Student: The target is the xRRM domain of the La-related protein 7 homolog from Schizosaccharomyces pombe: DFTKNLLTRIKNLHPLTNKSTIHSLLSYVFSRQTQNIACEPMYIDYRKDETEAIIRWKTPLHAETCINAFRTQERKQNSHDDIRAHRKKGSSRPFLIAELITGEEEKNYWRMLKK
The starting design is a 94-residue minibinder: SVIMELEGYRFRLEKSEEDGDNLVQIYVKNLKTGEEKLYHIFPYDPDEEQTEEEDRRRFAAIAEVIKKQLGPESKVEAAELAKLLLAMYKLVRQ

Structure prediction before any mutation:
């Protein structure tokens, strides 16, 4: 009852960041991919003070592009408003990680959205 | 720029700058068709040395992505490409 592989988890976001900054960061990251695919998050599920967000993408290809972007480009969000996330010498921030949400967690996400 | 060939393809790494970012661009030319395209771009910090393991992981991932883009007809192996690209990157940074 739902399209599979639309959801990614982005980990290690700066704890003081916000949805607008996350959206800008994703847009910048997509602009550095050689595939001609625009950044089209349908929803950014982020709660204040958390270091993770769940992104619902328009298509599975968007989700895959996101995952590959963070796998091939080492990035750290160095401040709450950092949208470029360049790796910085001496930064104690962990690398940003994108993961596909699958299985029971994926089903639970869509189940909760219906409520 | 740095140019190397592997299994019928020519790989070219170039430094560039865009919007204040220091970038490396990876161009790949198919020597049979003559077509050359930009296959990957990544930012780098000119003042930061990365660990050997961080470099190996990054270029292994980049090589897998490029191998997929080259398609099933390609004889390029991801492990060989990863080592080649890492060596090219070390040269282009100098």
């Amino acid at each position: 009852d739902f399209t599979k592989n639309l959801l990614t988890r982005i980990k290690n976001l700066h704890p003081l960041t916000n949805k607008s900054t996350i959206h800008s960061l994703l847009s910048y990251v997509f602009s550095r991919q050689t595939q001609n695919i625009a950044c089209e998050p349908m929803y950014i599920d982020y709660r204040k003070d958390e270091t993770e967000a769940i992104i619902r993408w328009k298509t599975p290809l968007h989700a895959e592009t996101c995952i590959n972007a963070f796998r091939t480009q080492e990035r750290k969000q160095n401040s709450h408003d950092d949208i470029r996330a360049h790796r910085k010498k001496g930064s104690s921030r962990p690398f940003l990680i994108a993961e596909l949400i699958t299985g029971e967690e994926e089903k639970n996400y869509w189940r909760m959205l219906k409520k | 720029s740095v140019i190397m060939e592997l299994e019928g393809y020519r790989f070219r790494l170039e430094k560039s700058e865009e919007d204040g970012d220091n970038l490396v661009q990876i161009y790949v030319k198919n020597l049979k068709t003559g077509e050359e395209k930009l296959y990957h771009i990544f930012p780098y910090d000119p003042d930061e040395e990365q660990t050997e393991e961080e470099d190996r992981r990054r270029f292994a991932a980049i090589a897998e992505v490029i191998k997929k883009q080259l398609g099933p007809e390609s004889k390029v192996e991801a492990a060989e490409l990863a080592k080649l690209l890492l060596a090219m990157y070390k040269l282009v940074r100098q």
What is the site like?

Tutor: The target's helices supply Tyr28, Arg32, Glu64, Asn68, Arg71 and Thr72, and its loops supply Thr34, Gln35, Gln73, Glu74, Arg75, Arg84, His86, Arg87 and Lys89. It is a polar surface, rich in positive charge. All structures and binding outcomes here are computed, and none has been checked by experiment.

Student: What does H40T do, in the binder's fourth strand?

Tutor: Predicted affinity is about the same. The starting design has no reliable placement on the target, and exchanging histidine for the smaller threonine does not give it one. His40 stays in the parent sequence, the best design so far.

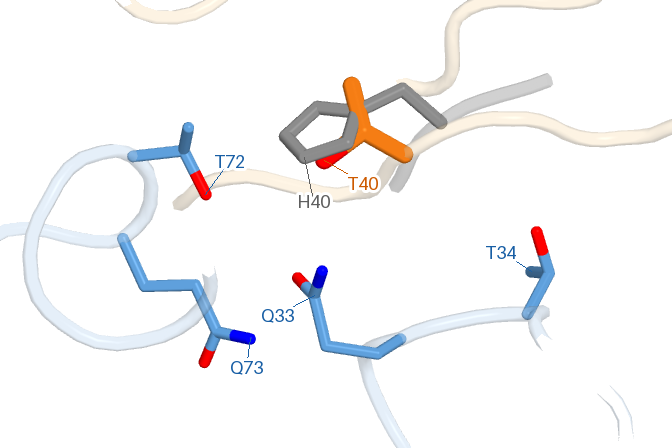
H40T beside target Gln33, Thr34, Thr72 and Gln73, with the old side chain gray, the new one orange and target residues blue. Only one of the repeated predictions is pictured each time, with dashes for its possible hydrogen bonds; only those that persist from model to model count as bonds in the text.

Student: And E48D, in a binder loop?

Tutor: This mutant is predicted to bind more tightly and becomes the parent sequence. The binder now has a defined placement, where Asp48 forms a salt bridge with target Arg87 and rests against Lys89. Aspartate keeps glutamate's charge but is one carbon shorter, so reach may be what matters.

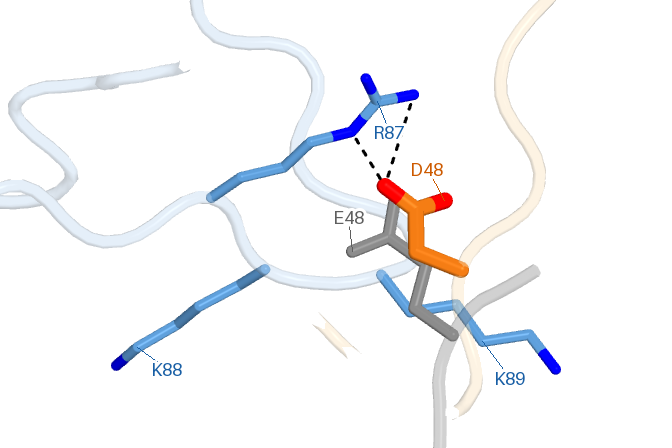
E48D with target Arg87, Lys88 and Lys89.

Student: What about D48W/A61Y?

Tutor: The pair is expected to reduce affinity greatly and is dropped. In the parent, Asp48 pairs with target Arg87, and Ala61, in the binder's first helix, lies against target Arg71 and Thr72. With both aromatics, the placement becomes uncertain. Lost charge, crowding or both could be responsible.

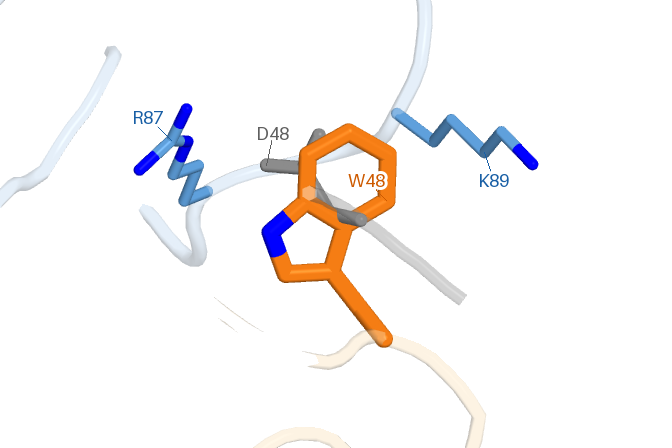
D48W with target Arg87 and Lys89.

Student: How does the loop mutation Q50F fare?

Tutor: Predicted binding hardly changes, so Gln50 stays. It hydrogen-bonds to target Glu74 and touches Arg87, whereas phenylalanine simply leans on both. Binder Asp48 loses its bridge to Arg87 while binder Glu49 gains one to target Lys89, which may compensate.

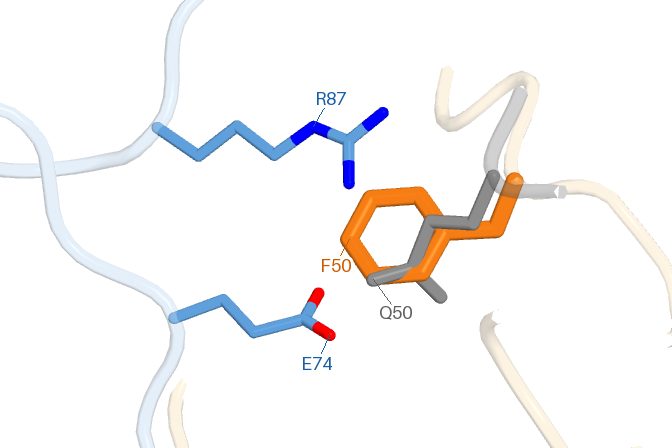
Q50F with target Glu74 and Arg87.

Student: And V65T, in the first helix?

Tutor: It is predicted to bind more weakly, and Val65 is retained. Valine sits against target Asn68; with threonine, the binder has no dependable placement. The two are similar in shape, so replacing a methyl with a hydroxyl probably spoils a nonpolar contact.

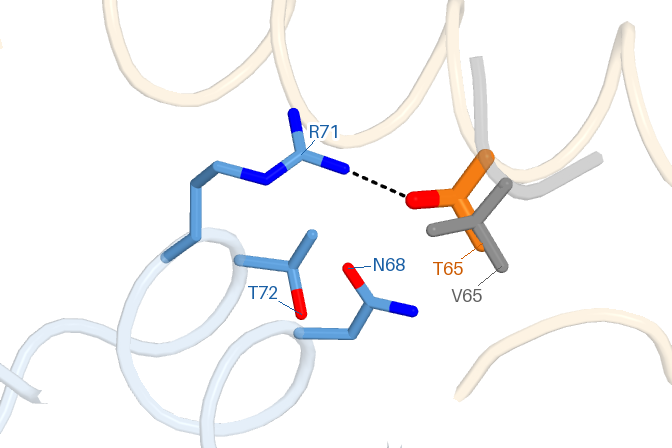
V65T with target Asn68, Arg71 and Thr72.

Student: What happens with G20D?

Tutor: Expected affinity is essentially unchanged, and Gly20 remains. This loop glycine has no lasting contact with the target, and aspartate only grazes target Arg84. An opposite charge nearby seems to offer little without a proper pairing.

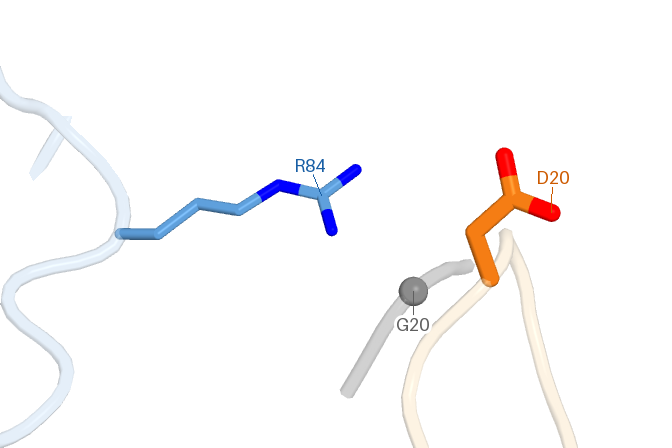
G20D with target Arg84.

Student: What does E14V/Y39L/Q50R do?

Tutor: It is expected to enhance affinity, and all three mutations enter the parent sequence. Arg50 replaces glutamine's hydrogen bond to target Glu74 with a salt bridge, despite lying near the positive Arg87. Binder position 14, in the second strand, makes no steady contact either way, and position 39, in the fourth, loses a backbone hydrogen bond to target Thr34. The new bridge is a plausible cause, but no mutant isolates it.

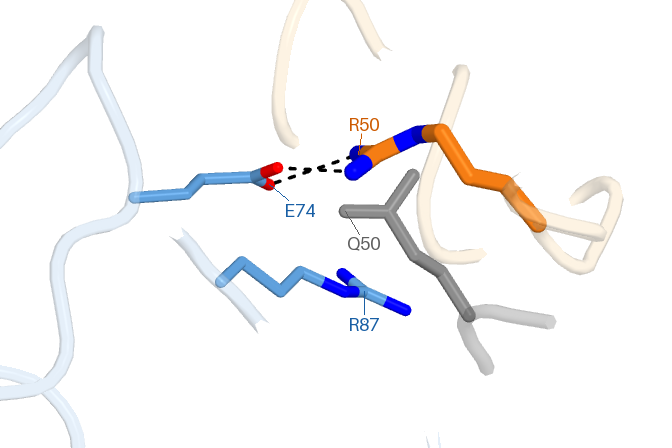
Q50R with target Glu74 and Arg87.

Student: And I62N, in the first helix?

Tutor: The prediction is about level, so Ile62 is kept. Isoleucine and asparagine both rest on target Thr72, suggesting that this contact does not strictly need a hydrophobic side chain.

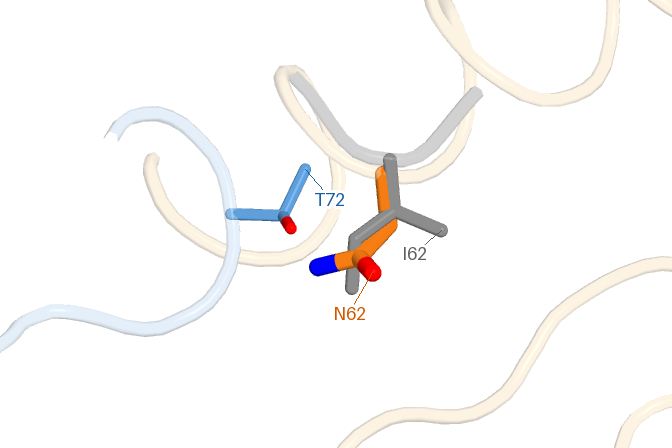
I62N with target Thr72.

Student: What about R58H, a turn away?

Tutor: No real change in affinity is predicted, and the parent stands. Arg58 lies against target Glu74. Histidine keeps that contact and adds a hydrogen bond to the backbone of target Thr72, but binder Glu18 loses its salt bridge to target Arg32, perhaps cancelling the gain.

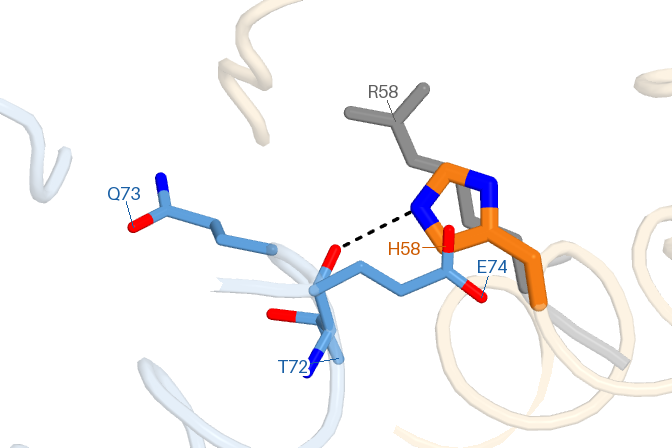
R58H with target Thr72, Gln73 and Glu74.

Student: And R58Q?

Tutor: This mutant is predicted to bind much more tightly and becomes the parent sequence. Gln58 gives up arginine's contact with target Glu74 and hydrogen-bonds to both Gln73 and the backbone of Thr72. Histidine also reaches that backbone, so that bond alone is an unlikely explanation. A flexible, neutral amide that both donates and accepts hydrogen bonds may fit better than a ring or a long cation.

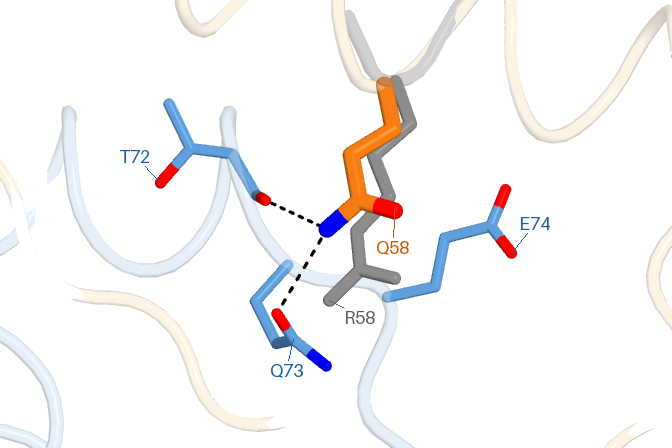
R58Q with target Thr72, Gln73 and Glu74.

Student: What does D48A do?

Tutor: A large drop in affinity is expected, so Asp48 stays. Alanine loses the salt bridge to target Arg87 and finds no stable contact in its place. As a single mutation, it argues that the carboxylate matters greatly in this parent.

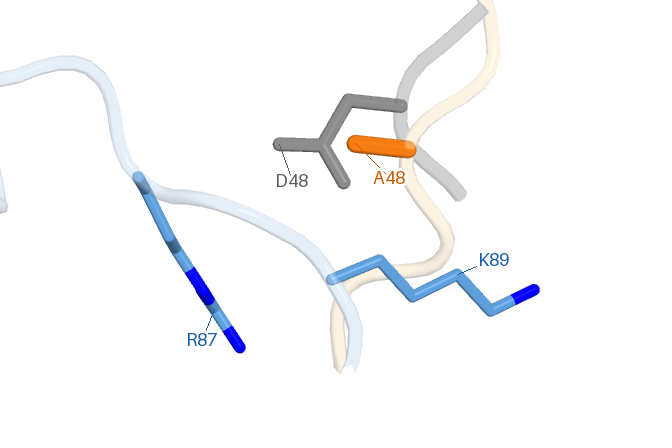
D48A with target Arg87 and Lys89.

Student: How about I41E, in the fourth strand?

Tutor: It is predicted to bind far more weakly and is discarded. Ile41 nestles against target Gln33 and Gln35. Glutamate instead pairs with target Arg32, and the binder shifts: its Asp19 loses a bridge to that arginine, and its Asp21 loses a hydrogen bond to target Tyr28. A new salt bridge can apparently cost more than it brings.

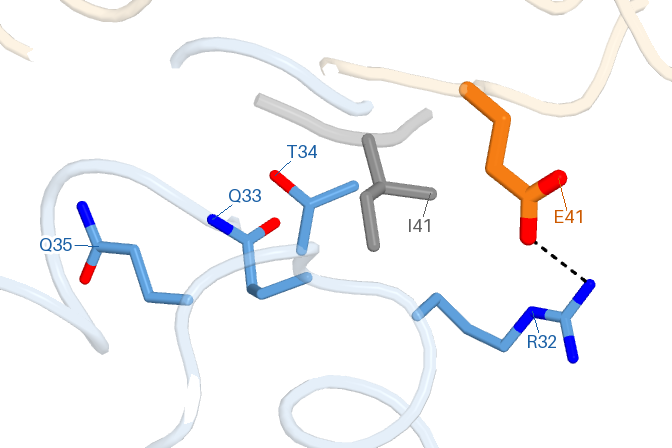
I41E with target Arg32, Gln33, Thr34 and Gln35.

Student: And A61S?

Tutor: That is expected to reduce affinity, so Ala61 remains. Alanine touches target Thr72; serine does too, and also contacts Arg71 and hydrogen-bonds to its backbone. These local gains do not explain the result. Stripping water from the hydroxyl may be costly, and binder Ile41 also loses its contacts with target Gln33 and Gln35.

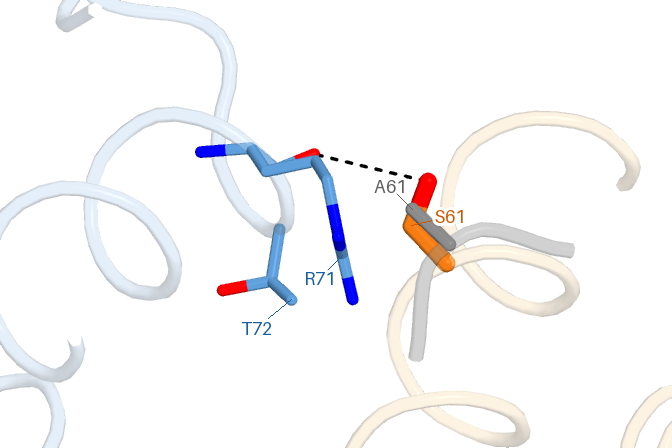
A61S with target Arg71 and Thr72.

Student: What comes of D48E/R50E?

Tutor: Much weaker binding is predicted, and neither mutation is kept. Glu48 loses the bridge to target Arg87, instead lying against Lys89 and hydrogen-bonding to its backbone. Glu50 loses the bridge to target Glu74, whose charge it now shares. The two effects cannot be separated, though the result agrees with the earlier preference for aspartate at 48.

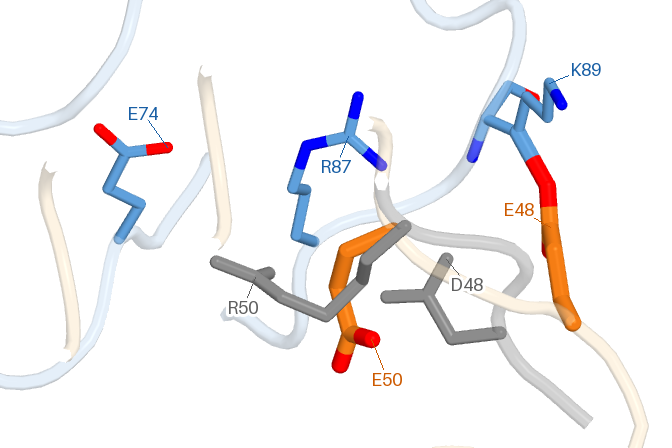
D48E/R50E with target Glu74, Arg87 and Lys89.

Student: And D21S/I41H/P43L?

Tutor: This mutant is predicted to bind more weakly and is set aside. Asp21, in the third strand, bridges to target Arg32 and Arg84 and hydrogen-bonds to Tyr28; serine holds none of them. His41 trades target Gln33 and Gln35 for Thr34 and the backbone of Arg32. Leu43, in the fourth strand, keeps proline's backbone hydrogen bond to target Gln73 but loses its packing against Gln33 and Gln73. Any of the three could contribute.

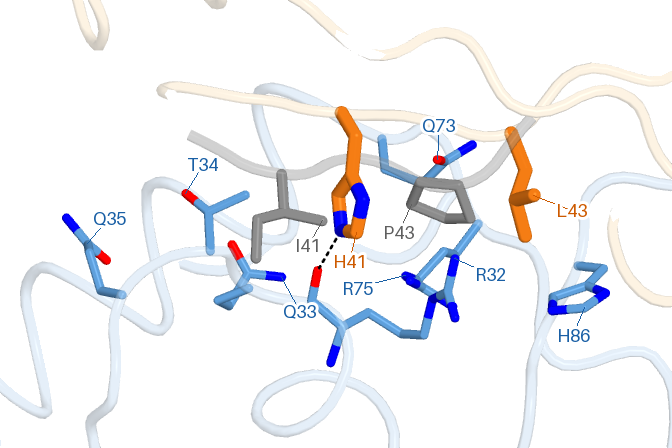
I41H/P43L with target Arg32, Gln33, Thr34, Gln35 and Gln73.

Student: What about E18K, in the second strand?

Tutor: It is expected to enhance affinity, and Lys18 joins the parent sequence. Glutamate's salt bridge to target Arg32 goes, yet lysine still lies against that arginine and hydrogen-bonds to the backbone of target Ser31. Charge alone would suggest the opposite outcome; perhaps the new bond outweighs the repulsion, with binder Asp19 and Asp21 already pairing with Arg32.

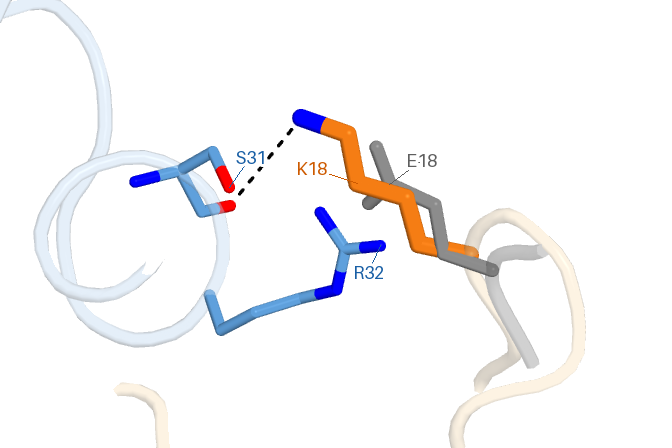
E18K with target Ser31 and Arg32.

Student: How does F42V/P43E fare?

Tutor: It is predicted to bind slightly more tightly, and both mutations are carried forward. Position 42 only brushes the target before and after. Glu43 keeps the backbone bond to target Gln73, adding salt bridges to Arg32 and Arg75 and hydrogen bonds to Tyr28 and His86. However, binder Lys18 loses its bond to target Ser31, and binder Asp19 its bridge to Arg32, which may be why the pair gains so little.

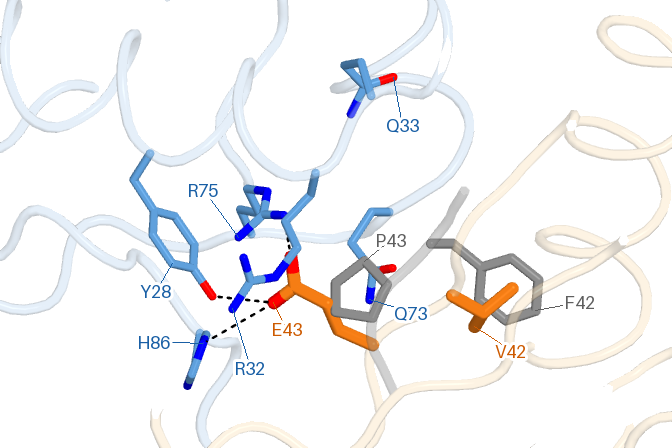
F42V/P43E with target Tyr28, Arg32, Gln73, Arg75 and His86.

Student: And I41D?

Tutor: The mutation is expected to reduce affinity, so Ile41 stays. In this parent, isoleucine rests on target Thr34, whereas aspartate merely skims Arg32, Thr34 and Gln73. Together with the glutamate and histidine mutants, this suggests that the position prefers nonpolar packing.

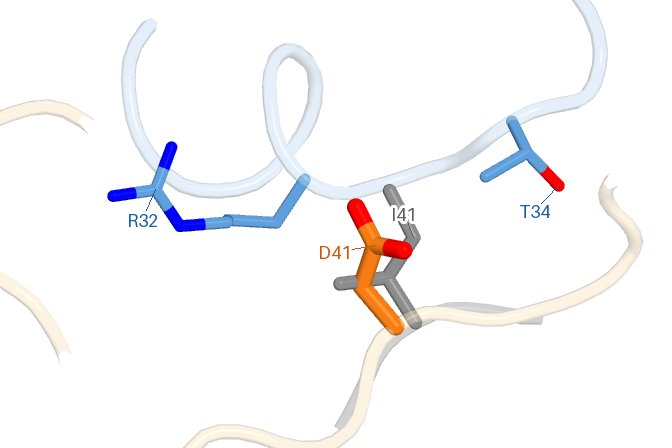
I41D with target Arg32 and Thr34.

Student: Where does that leave the design?

Tutor: The best overall carries E14V/E18K/Y39L/F42V/P43E/E48D/Q50R/R58Q. It has a confidently modelled interface and is predicted to bind far more tightly than the start: SVIMELEGYRFRLVKSEKDGDNLVQIYVKNLKTGEEKLLHIVEYDPDDERTEEEDRRQFAAIAEVIKKQLGPESKVEAAELAKLLLAMYKLVRQ

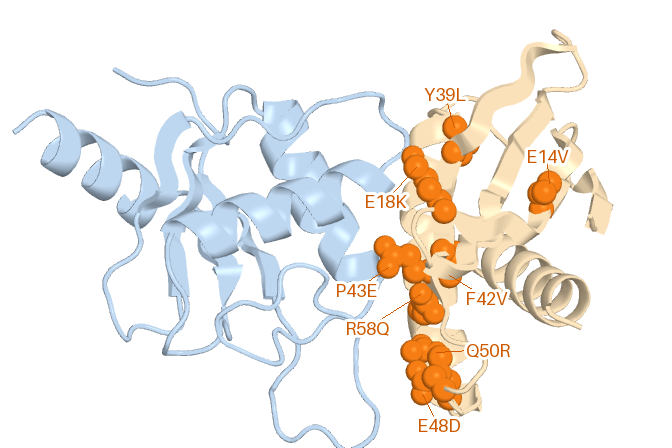
The final complex, with the target pale blue, the binder pale orange and side chains that differ from the start as orange spheres.

Student: What does this target want from a binder?

Tutor: The predictions favor well-placed acids facing its arginines: binder Asp48 at Arg87, Asp21 at Arg32 and Arg84, and Glu43 at Arg32 and Arg75. Binder Arg50 answers the target's Glu74. Of these, Asp48 has the clearest support from single mutations. Binder Glu49 and Lys68 also pair with target Lys89 and Glu64, respectively, though neither is varied.

Along the binder's first helix, they favor glutamine at 58, bonded to the backbone of target Thr72, and compact nonpolar residues at 61 and 65, against target Thr72 and Asn68; position 62 is more tolerant. In the strands, they favor isoleucine at 41 and lysine over glutamate at 18.

They disfavor removing or lengthening the acid at 48, putting hydroxyls at 61 or 65, and placing an acid at 41. Although the site is positive, extra negative charge appears useful only where it reaches a partner without displacing better contacts.